Client: My target is the cold shock-like protein CspA from a Rickettsiales endosymbiont of Stachyamoeba lipophora: MLQGKIKWFNYNKGYGFVQPDNGDKDVFVHISALEKAGINVNDGDLVSYELSTQKGRTSAVNLKKLD

My starting antibody Fv, numbered sequentially along each chain (H: heavy, L: light), is: VH: QVQLQESGPGLVKPSETLSLTCTVSGGSSSDDIIEWGWIRQPPGKGLEWIGSIVYGRPPIYNPSLKSRVTISVDTSKNQFSLKMNSMTAADTAVYYCARILISLDSDGIYIPPEYFDYWGQGTLVTVSS VL: QSALTQPPSVSGAPGQRVAISCTGSSANIGAGNYVHWYQQLPRTAPKLLIYGNSNRPSGVPDRFSGSQSGTSASLVITGLQPEDEADYFCQSLDNSTRGYVFGTGTKVTVL

Consultant: All structures and binding effects here are computed predictions rather than laboratory measurements.

Client: Is the H:I109P and H:E114K variant a stronger binder?

Consultant: No, it's predicted to be far weaker, with no reliable pose. In CDR-H3, H:Ile109 only grazes target Lys25, but H:Glu114 forms a salt bridge with target Lys13, hydrogen-bonds to Tyr15 and rests against Trp8 and Tyr15. Lysine there would face a like charge, a plausible cause, though proline may also distort the loop.

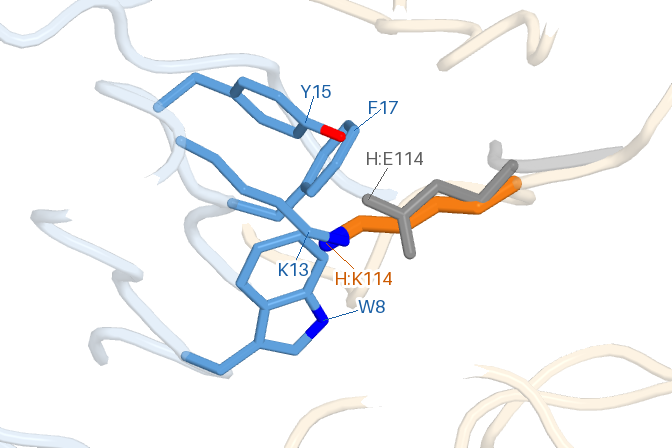
H:E114K overlaid on the starting pose near target Trp8, Lys13 and Tyr15, with the old side chain gray, the new orange and target residues blue. Throughout, dashed lines are the polar contacts of just the one model drawn; the text follows the consensus of the predictions, so the two can differ.

Client: Suppose H:E114F and L:L93Y were present. Would this become a poorer binder?

Consultant: Yes, a poorer one in the predictions, and its placement is uncertain. Phenylalanine cannot reproduce the glutamate's salt bridge or hydrogen bond. Tyrosine may also crowd the spot where L:Leu93, in CDR-L3, meets target Trp8.

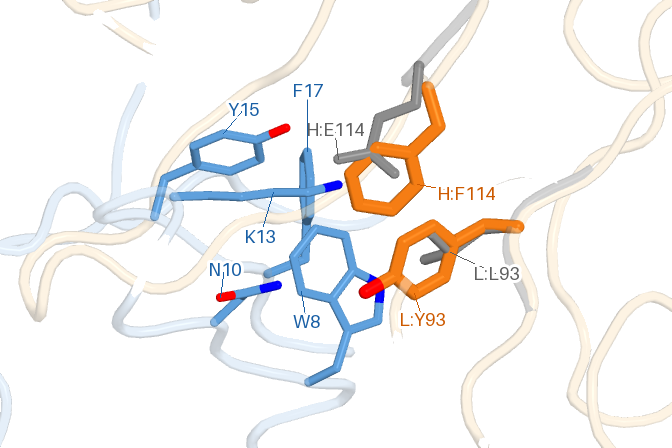
H:E114F and L:L93Y overlaid on the starting pose near target Trp8, Lys13 and Tyr15.

Client: Is it true that H:R57E with L:R98S would leave binding unaffected?

Consultant: No, predicted binding drops sharply, and no dependable pose emerges. H:Arg57, in CDR-H2, hydrogen-bonds to the backbone of target Tyr11 and lies along Asn12, Lys13 and Gly14. L:Arg98 pairs with target Asp43. Neither replacement offers arginine's reach or positive charge, so either could be responsible.

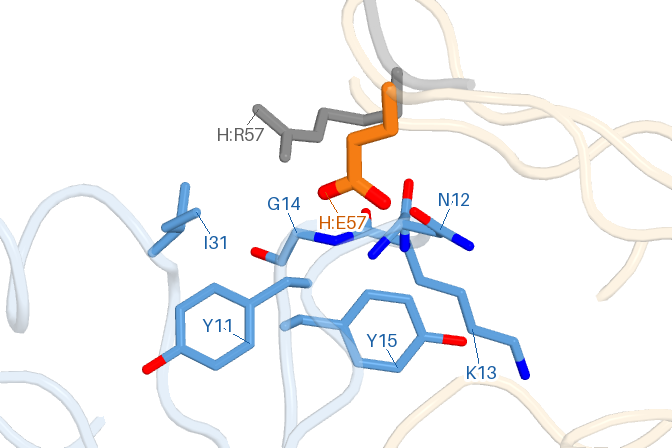
H:R57E overlaid on the starting pose beside target Tyr11 through Tyr15.

Client: Is H:I33L with H:Y110E something I'd regret ordering, binding-wise?

Consultant: Probably; computed binding gets much worse, without a trustworthy pose. H:Ile33, in CDR-H1, sits against target Arg57, and H:Tyr110 against target Lys25. Glutamate might seem suited to a lysine, but it gives up the ring's broad surface, while leucine shifts the branching at H:33.

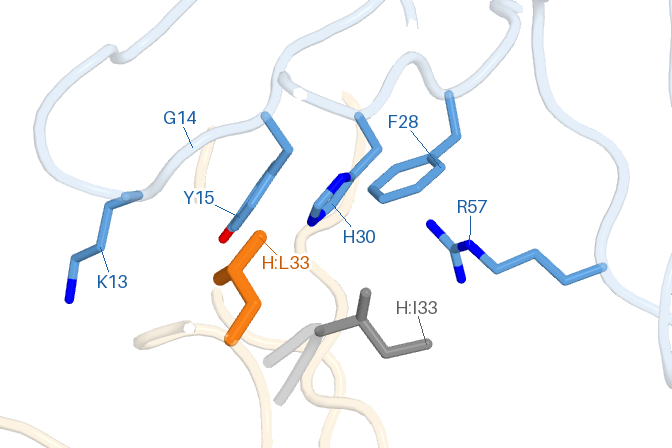
H:I33L near target Tyr15, Phe28 and Arg57.

Client: Is the H:P58L and H:D105G variant a stronger binder?

Consultant: Yes, it's predicted to be stronger and becomes the current lead. H:Leu58 keeps proline's contact with target Asn12 and adds a backbone-to-backbone hydrogen bond, perhaps because leucine has the amide hydrogen proline lacks. The H:Pro59 backbone also bonds to Asn12, although H:Ile102 leaves target Phe28. H:Asp105 only brushes the target, and glycine may relax CDR-H3. Either substitution could supply the gain.

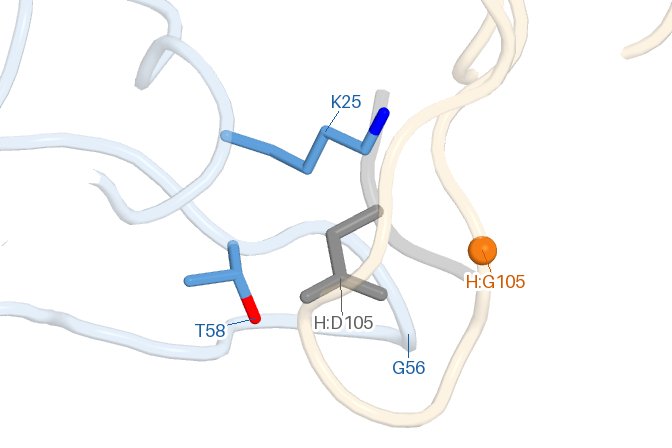
H:D105G near target Lys25, Gly56 and Thr58.

Client: Suppose I add H:R57Y and H:S106T. Would this become a poorer binder?

Consultant: Yes, a far poorer one, with no settled pose in the modelling. H:Arg57 now bonds to the backbones of both target Tyr11 and Asn12, which a rigid tyrosine probably cannot imitate. Threonine also adds a branch where H:Ser106 nestles against target Gly56.

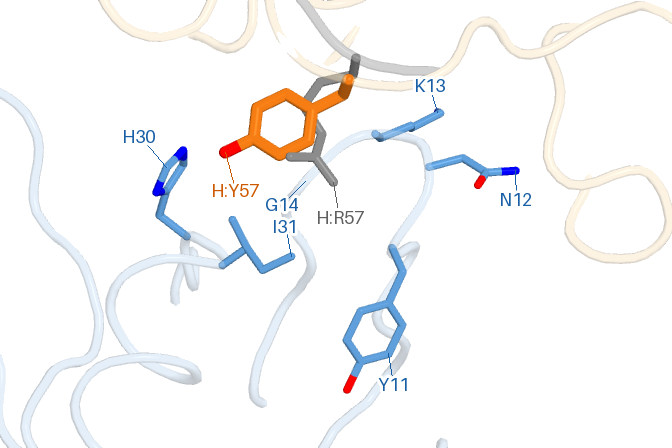
H:R57Y beside target Tyr11 through Gly14.

Client: Is it true that H:S106K with L:L93P would leave binding unaffected?

Consultant: Yes, essentially unaffected in the predictions, so the current lead stays. H:Lys106 only skims target Gly56 and Arg57, and L:Pro93 gives up the contact with target Trp8. Hydrogen bonds from H:Arg57 and H:Pro59 to target Asn12, and from L:Arg98 to Phe9, also disappear. The contacts don't explain why this costs so little.

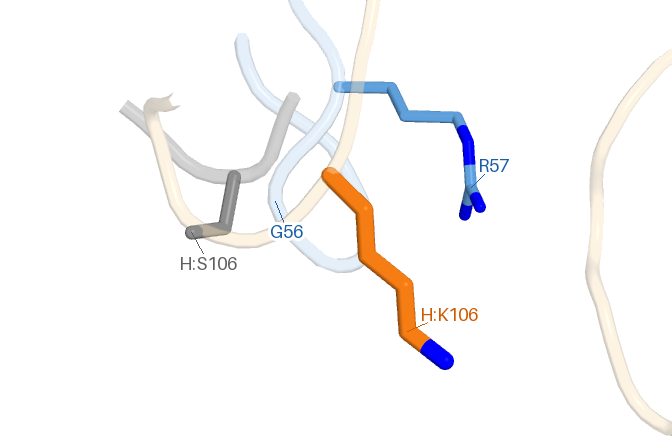
H:S106K near target Gly56 and Arg57.

Client: Would I regret ordering H:I60L with H:G105D?

Consultant: Probably; predicted binding gets worse. In CDR-H2, H:Leu60 keeps isoleucine's contact with target Lys13 but loses Asn12. The restored H:Asp105 forms a salt bridge with target Lys25, and H:Glu35 forms one with Lys13. However, CDR-H3 contacts shift: H:Tyr110 moves from Lys25 to target Phe28, H:Leu104 leaves Phe28, and H:Pro113 leaves Phe17. The new charge pairs apparently don't compensate.

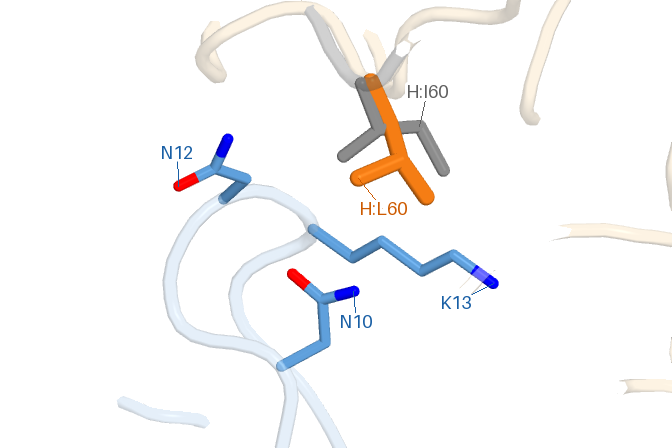
H:I60L near target Asn10, Asn12 and Lys13.

Client: Is the H:G108R and L:G32I variant a stronger binder?

Consultant: No, it's predicted to be much weaker. Both glycines hydrogen-bond through their backbones, H:Gly108 to target Thr58 and L:Gly32, in CDR-L1, to target Lys7. Their replacements lose those bonds, and contacts with target Asn12 and Phe17 also slip. Bulky side chains may prevent the close approach or backbone shape that glycine allows.

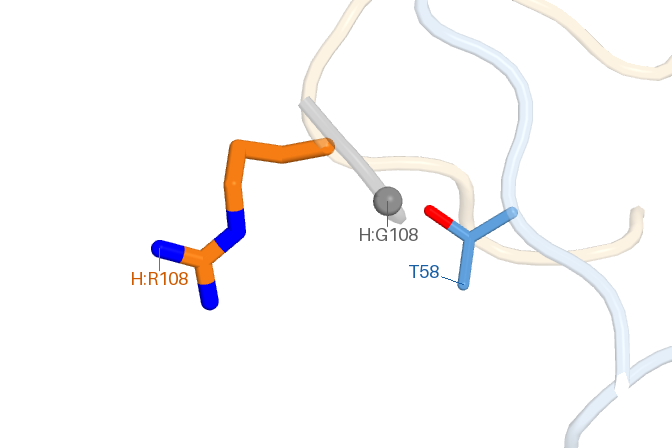
H:G108R near target Thr58.

Client: Suppose H:D31K and L:A31G were present. Would the binder be poorer?

Consultant: No, it's expected to be about as good as before, and neither is kept. H:Lys31, in CDR-H1, retains aspartate's backbone hydrogen bond to target Arg57, which may explain why reversing the charge matters little. L:Gly31, like alanine, only grazes target Lys7.

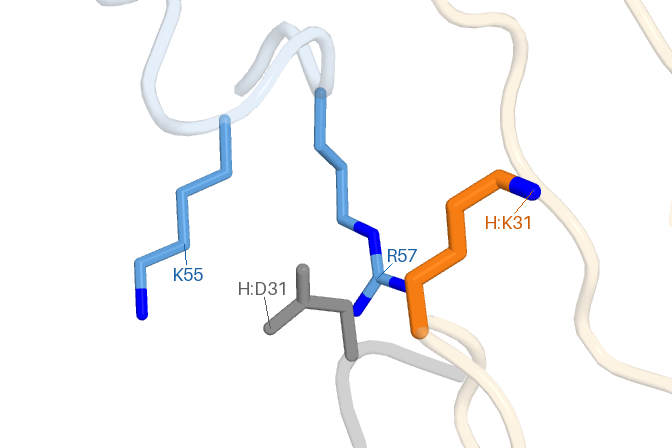
H:D31K near target Lys55 and Arg57.

Client: Is it true that H:D31E with H:I60K would leave binding unaffected?

Consultant: No, computed binding falls steeply, and the pose becomes unreliable. H:31 contacts target Arg57 through its backbone and has already accepted lysine, so I suspect H:I60K more. It puts a positive charge where a hydrophobic side chain rests on target Asn12 and Lys13.

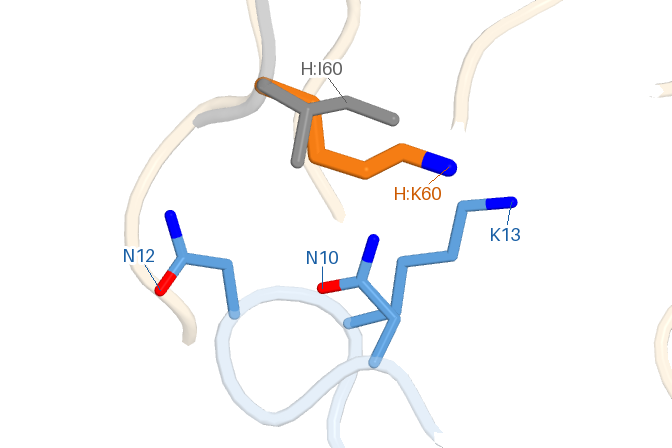
H:I60K overlaid on the current lead's pose near target Asn10, Asn12 and Lys13.

Client: Is H:D31N with H:R57M an order I'd regret?

Consultant: Probably; predicted binding is far worse, with no convincing pose. Asparagine could in principle keep the backbone bond to target Arg57. Methionine is long and flexible, but cannot donate arginine's hydrogen bonds to target Tyr11 and Asn12, making it the likelier cause.

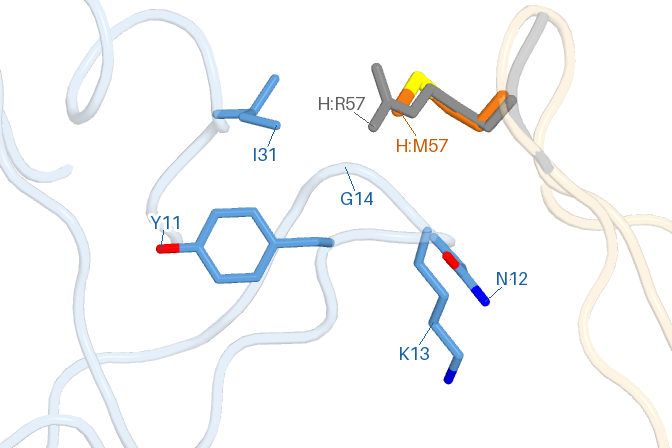
H:R57M near target Tyr11 through Gly14 and Ile31.

Client: Is the L:Y34F and L:Y100L variant a stronger binder?

Consultant: No, the predictions make it weaker. Both substitutions remove a hydroxyl, and neither new residue holds a steady contact. L:Tyr34 only brushes target Lys25, whereas L:Tyr100, in CDR-L3, hydrogen-bonds to target Lys13, probably the greater loss. H:Tyr110 also leaves Lys25, and H:Glu114 stops resting against target Tyr15.

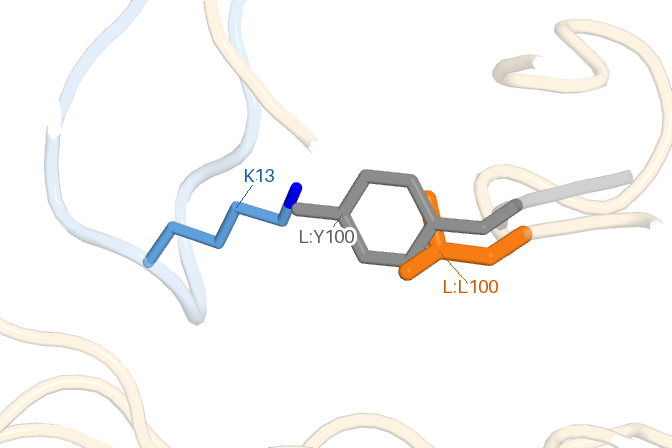
L:Y100L near target Lys13.

Client: Suppose I add H:D31G and H:Y55H. Would the binder be poorer?

Consultant: No, it's predicted to be better, and it becomes the current lead. H:Gly31 trades the backbone bond to target Arg57 for a faint touch, and neither tyrosine nor histidine at H:55, in CDR-H2, steadily contacts the target. L:Asn33 gains a hydrogen bond to target Lys7, but the contacts offer no clear explanation.

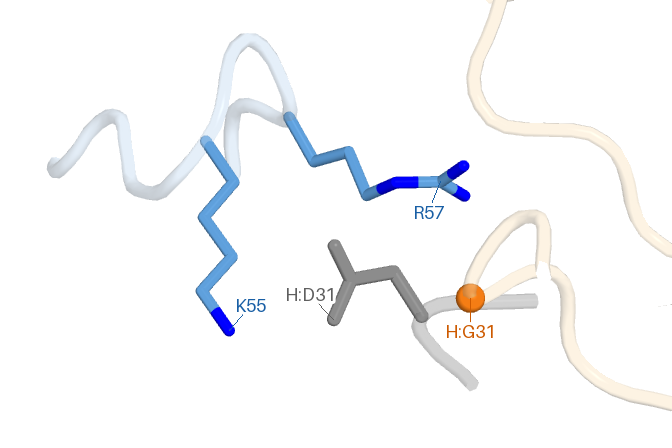
H:D31G near target Lys55 and Arg57.

Client: Is it true that H:I60T with L:Y100W would leave binding unaffected?

Consultant: No, modelled binding drops a long way. The smaller, polar H:Thr60 hardly reaches target Lys13, which isoleucine sits against. L:Trp100 leans on that lysine but loses tyrosine's hydrogen bond. H:Glu35 gains a salt bridge to Lys13, apparently too little to make up for these losses.

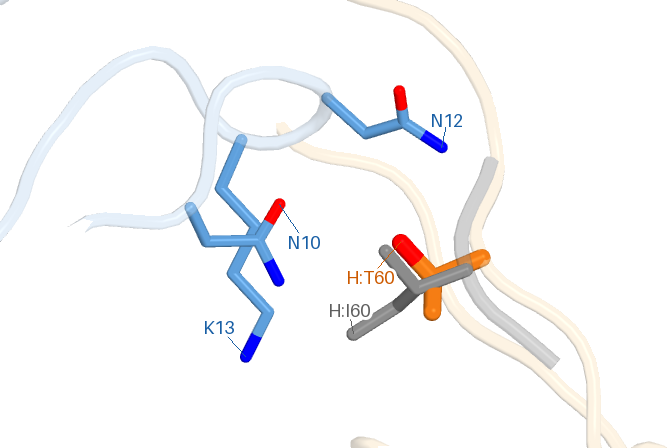
H:I60T near target Asn10, Asn12 and Lys13.

Client: Would I regret ordering H:G31Q with H:I109Y?

Consultant: No, predicted binding improves greatly, making this the current lead. H:Gln31 has no steady target contact, while H:Tyr109 keeps isoleucine's contact with target Thr58 and extends to Lys25. H:Asp32 settles against target Arg57 and H:Ile102 against Phe17, although H:Glu114 loses its packing on Trp8 and Tyr15, and L:Gly32 its bond to Lys7. The larger ring plausibly covers more target surface, but its effect isn't isolated.

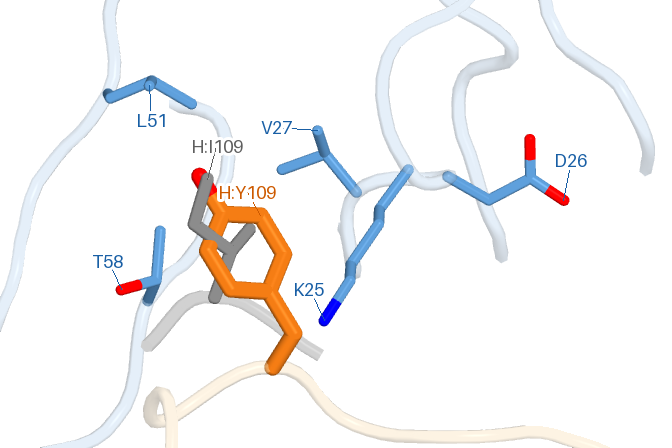
H:I109Y near target Lys25, Val27, Leu51 and Thr58.

Client: Is the H:R57A and H:E114D variant a stronger binder?

Consultant: No, it's predicted to be far weaker. H:Ala57 touches only target Lys13, losing the bonds to Tyr11 and Asn12 and the contacts with Gly14 and Ile31. H:Asp114 keeps the charge but seems too short to reach target Lys13 and Tyr15. H:Ser30 and H:Asp32 also release target Arg57. New links from H:Glu35 to Lys13 and L:Arg98 to target Asn10 don't rescue it.

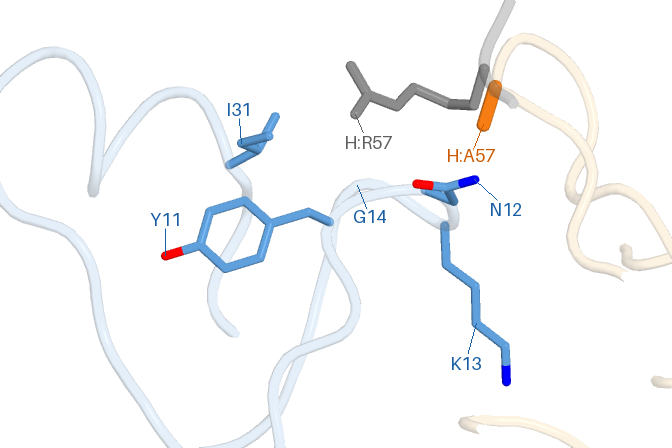
H:R57A near target Tyr11 through Gly14 and Ile31.

Client: Which design comes out best overall?

Consultant: The current lead, carrying H:D31Q, H:Y55H, H:P58L, H:D105G and H:I109Y. It has a confidently modelled interface and is predicted to bind far better than the start: VH: QVQLQESGPGLVKPSETLSLTCTVSGGSSSQDIIEWGWIRQPPGKGLEWIGSIVHGRLPIYNPSLKSRVTISVDTSKNQFSLKMNSMTAADTAVYYCARILISLGSDGYYIPPEYFDYWGQGTLVTVSS VL: QSALTQPPSVSGAPGQRVAISCTGSSANIGAGNYVHWYQQLPRTAPKLLIYGNSNRPSGVPDRFSGSQSGTSASLVITGLQPEDEADYFCQSLDNSTRGYVFGTGTKVTVL

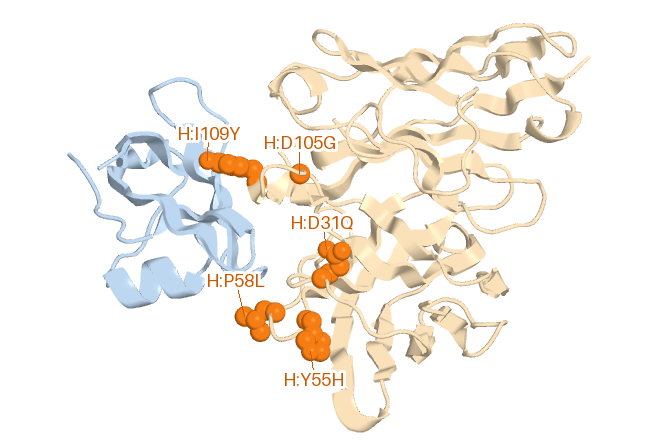
The final complex, with the target pale blue, the binder pale orange and side chains that differ from the start as orange spheres.

Client: What does this target want from a binder?

Consultant: The predictions favor a close grip on the target's Tyr11 to Gly14 stretch. That means arginine at H:57 for backbone hydrogen bonds, with leucine at H:58 and proline at H:59 meeting Asn12. Target Lys13 appears to want hydrophobic isoleucine at H:60, glutamate's length and charge at H:114, and tyrosine's hydroxyl at L:100.

Target Tyr15, Phe17 and Phe28 are covered by nonpolar and aromatic side chains at H:33, H:102, H:110 and H:112. Tyrosine at H:109 spans target Lys25 and Thr58, beside H:Gly108 and its backbone bond. Charge pairs complete the interface: H:Asp32 with target Arg57, H:Asp107 with Lys25, and L:Arg98 with Asp43. H:31 seems comparatively tolerant.

The predictions argue against replacing H:Arg57, H:Ile60, H:Glu114 or L:Tyr100, adding bulk at H:Gly108 and L:Gly32, or assuming an extra salt bridge will help. Since the substitutions come in pairs, these preferences for individual positions remain inferences.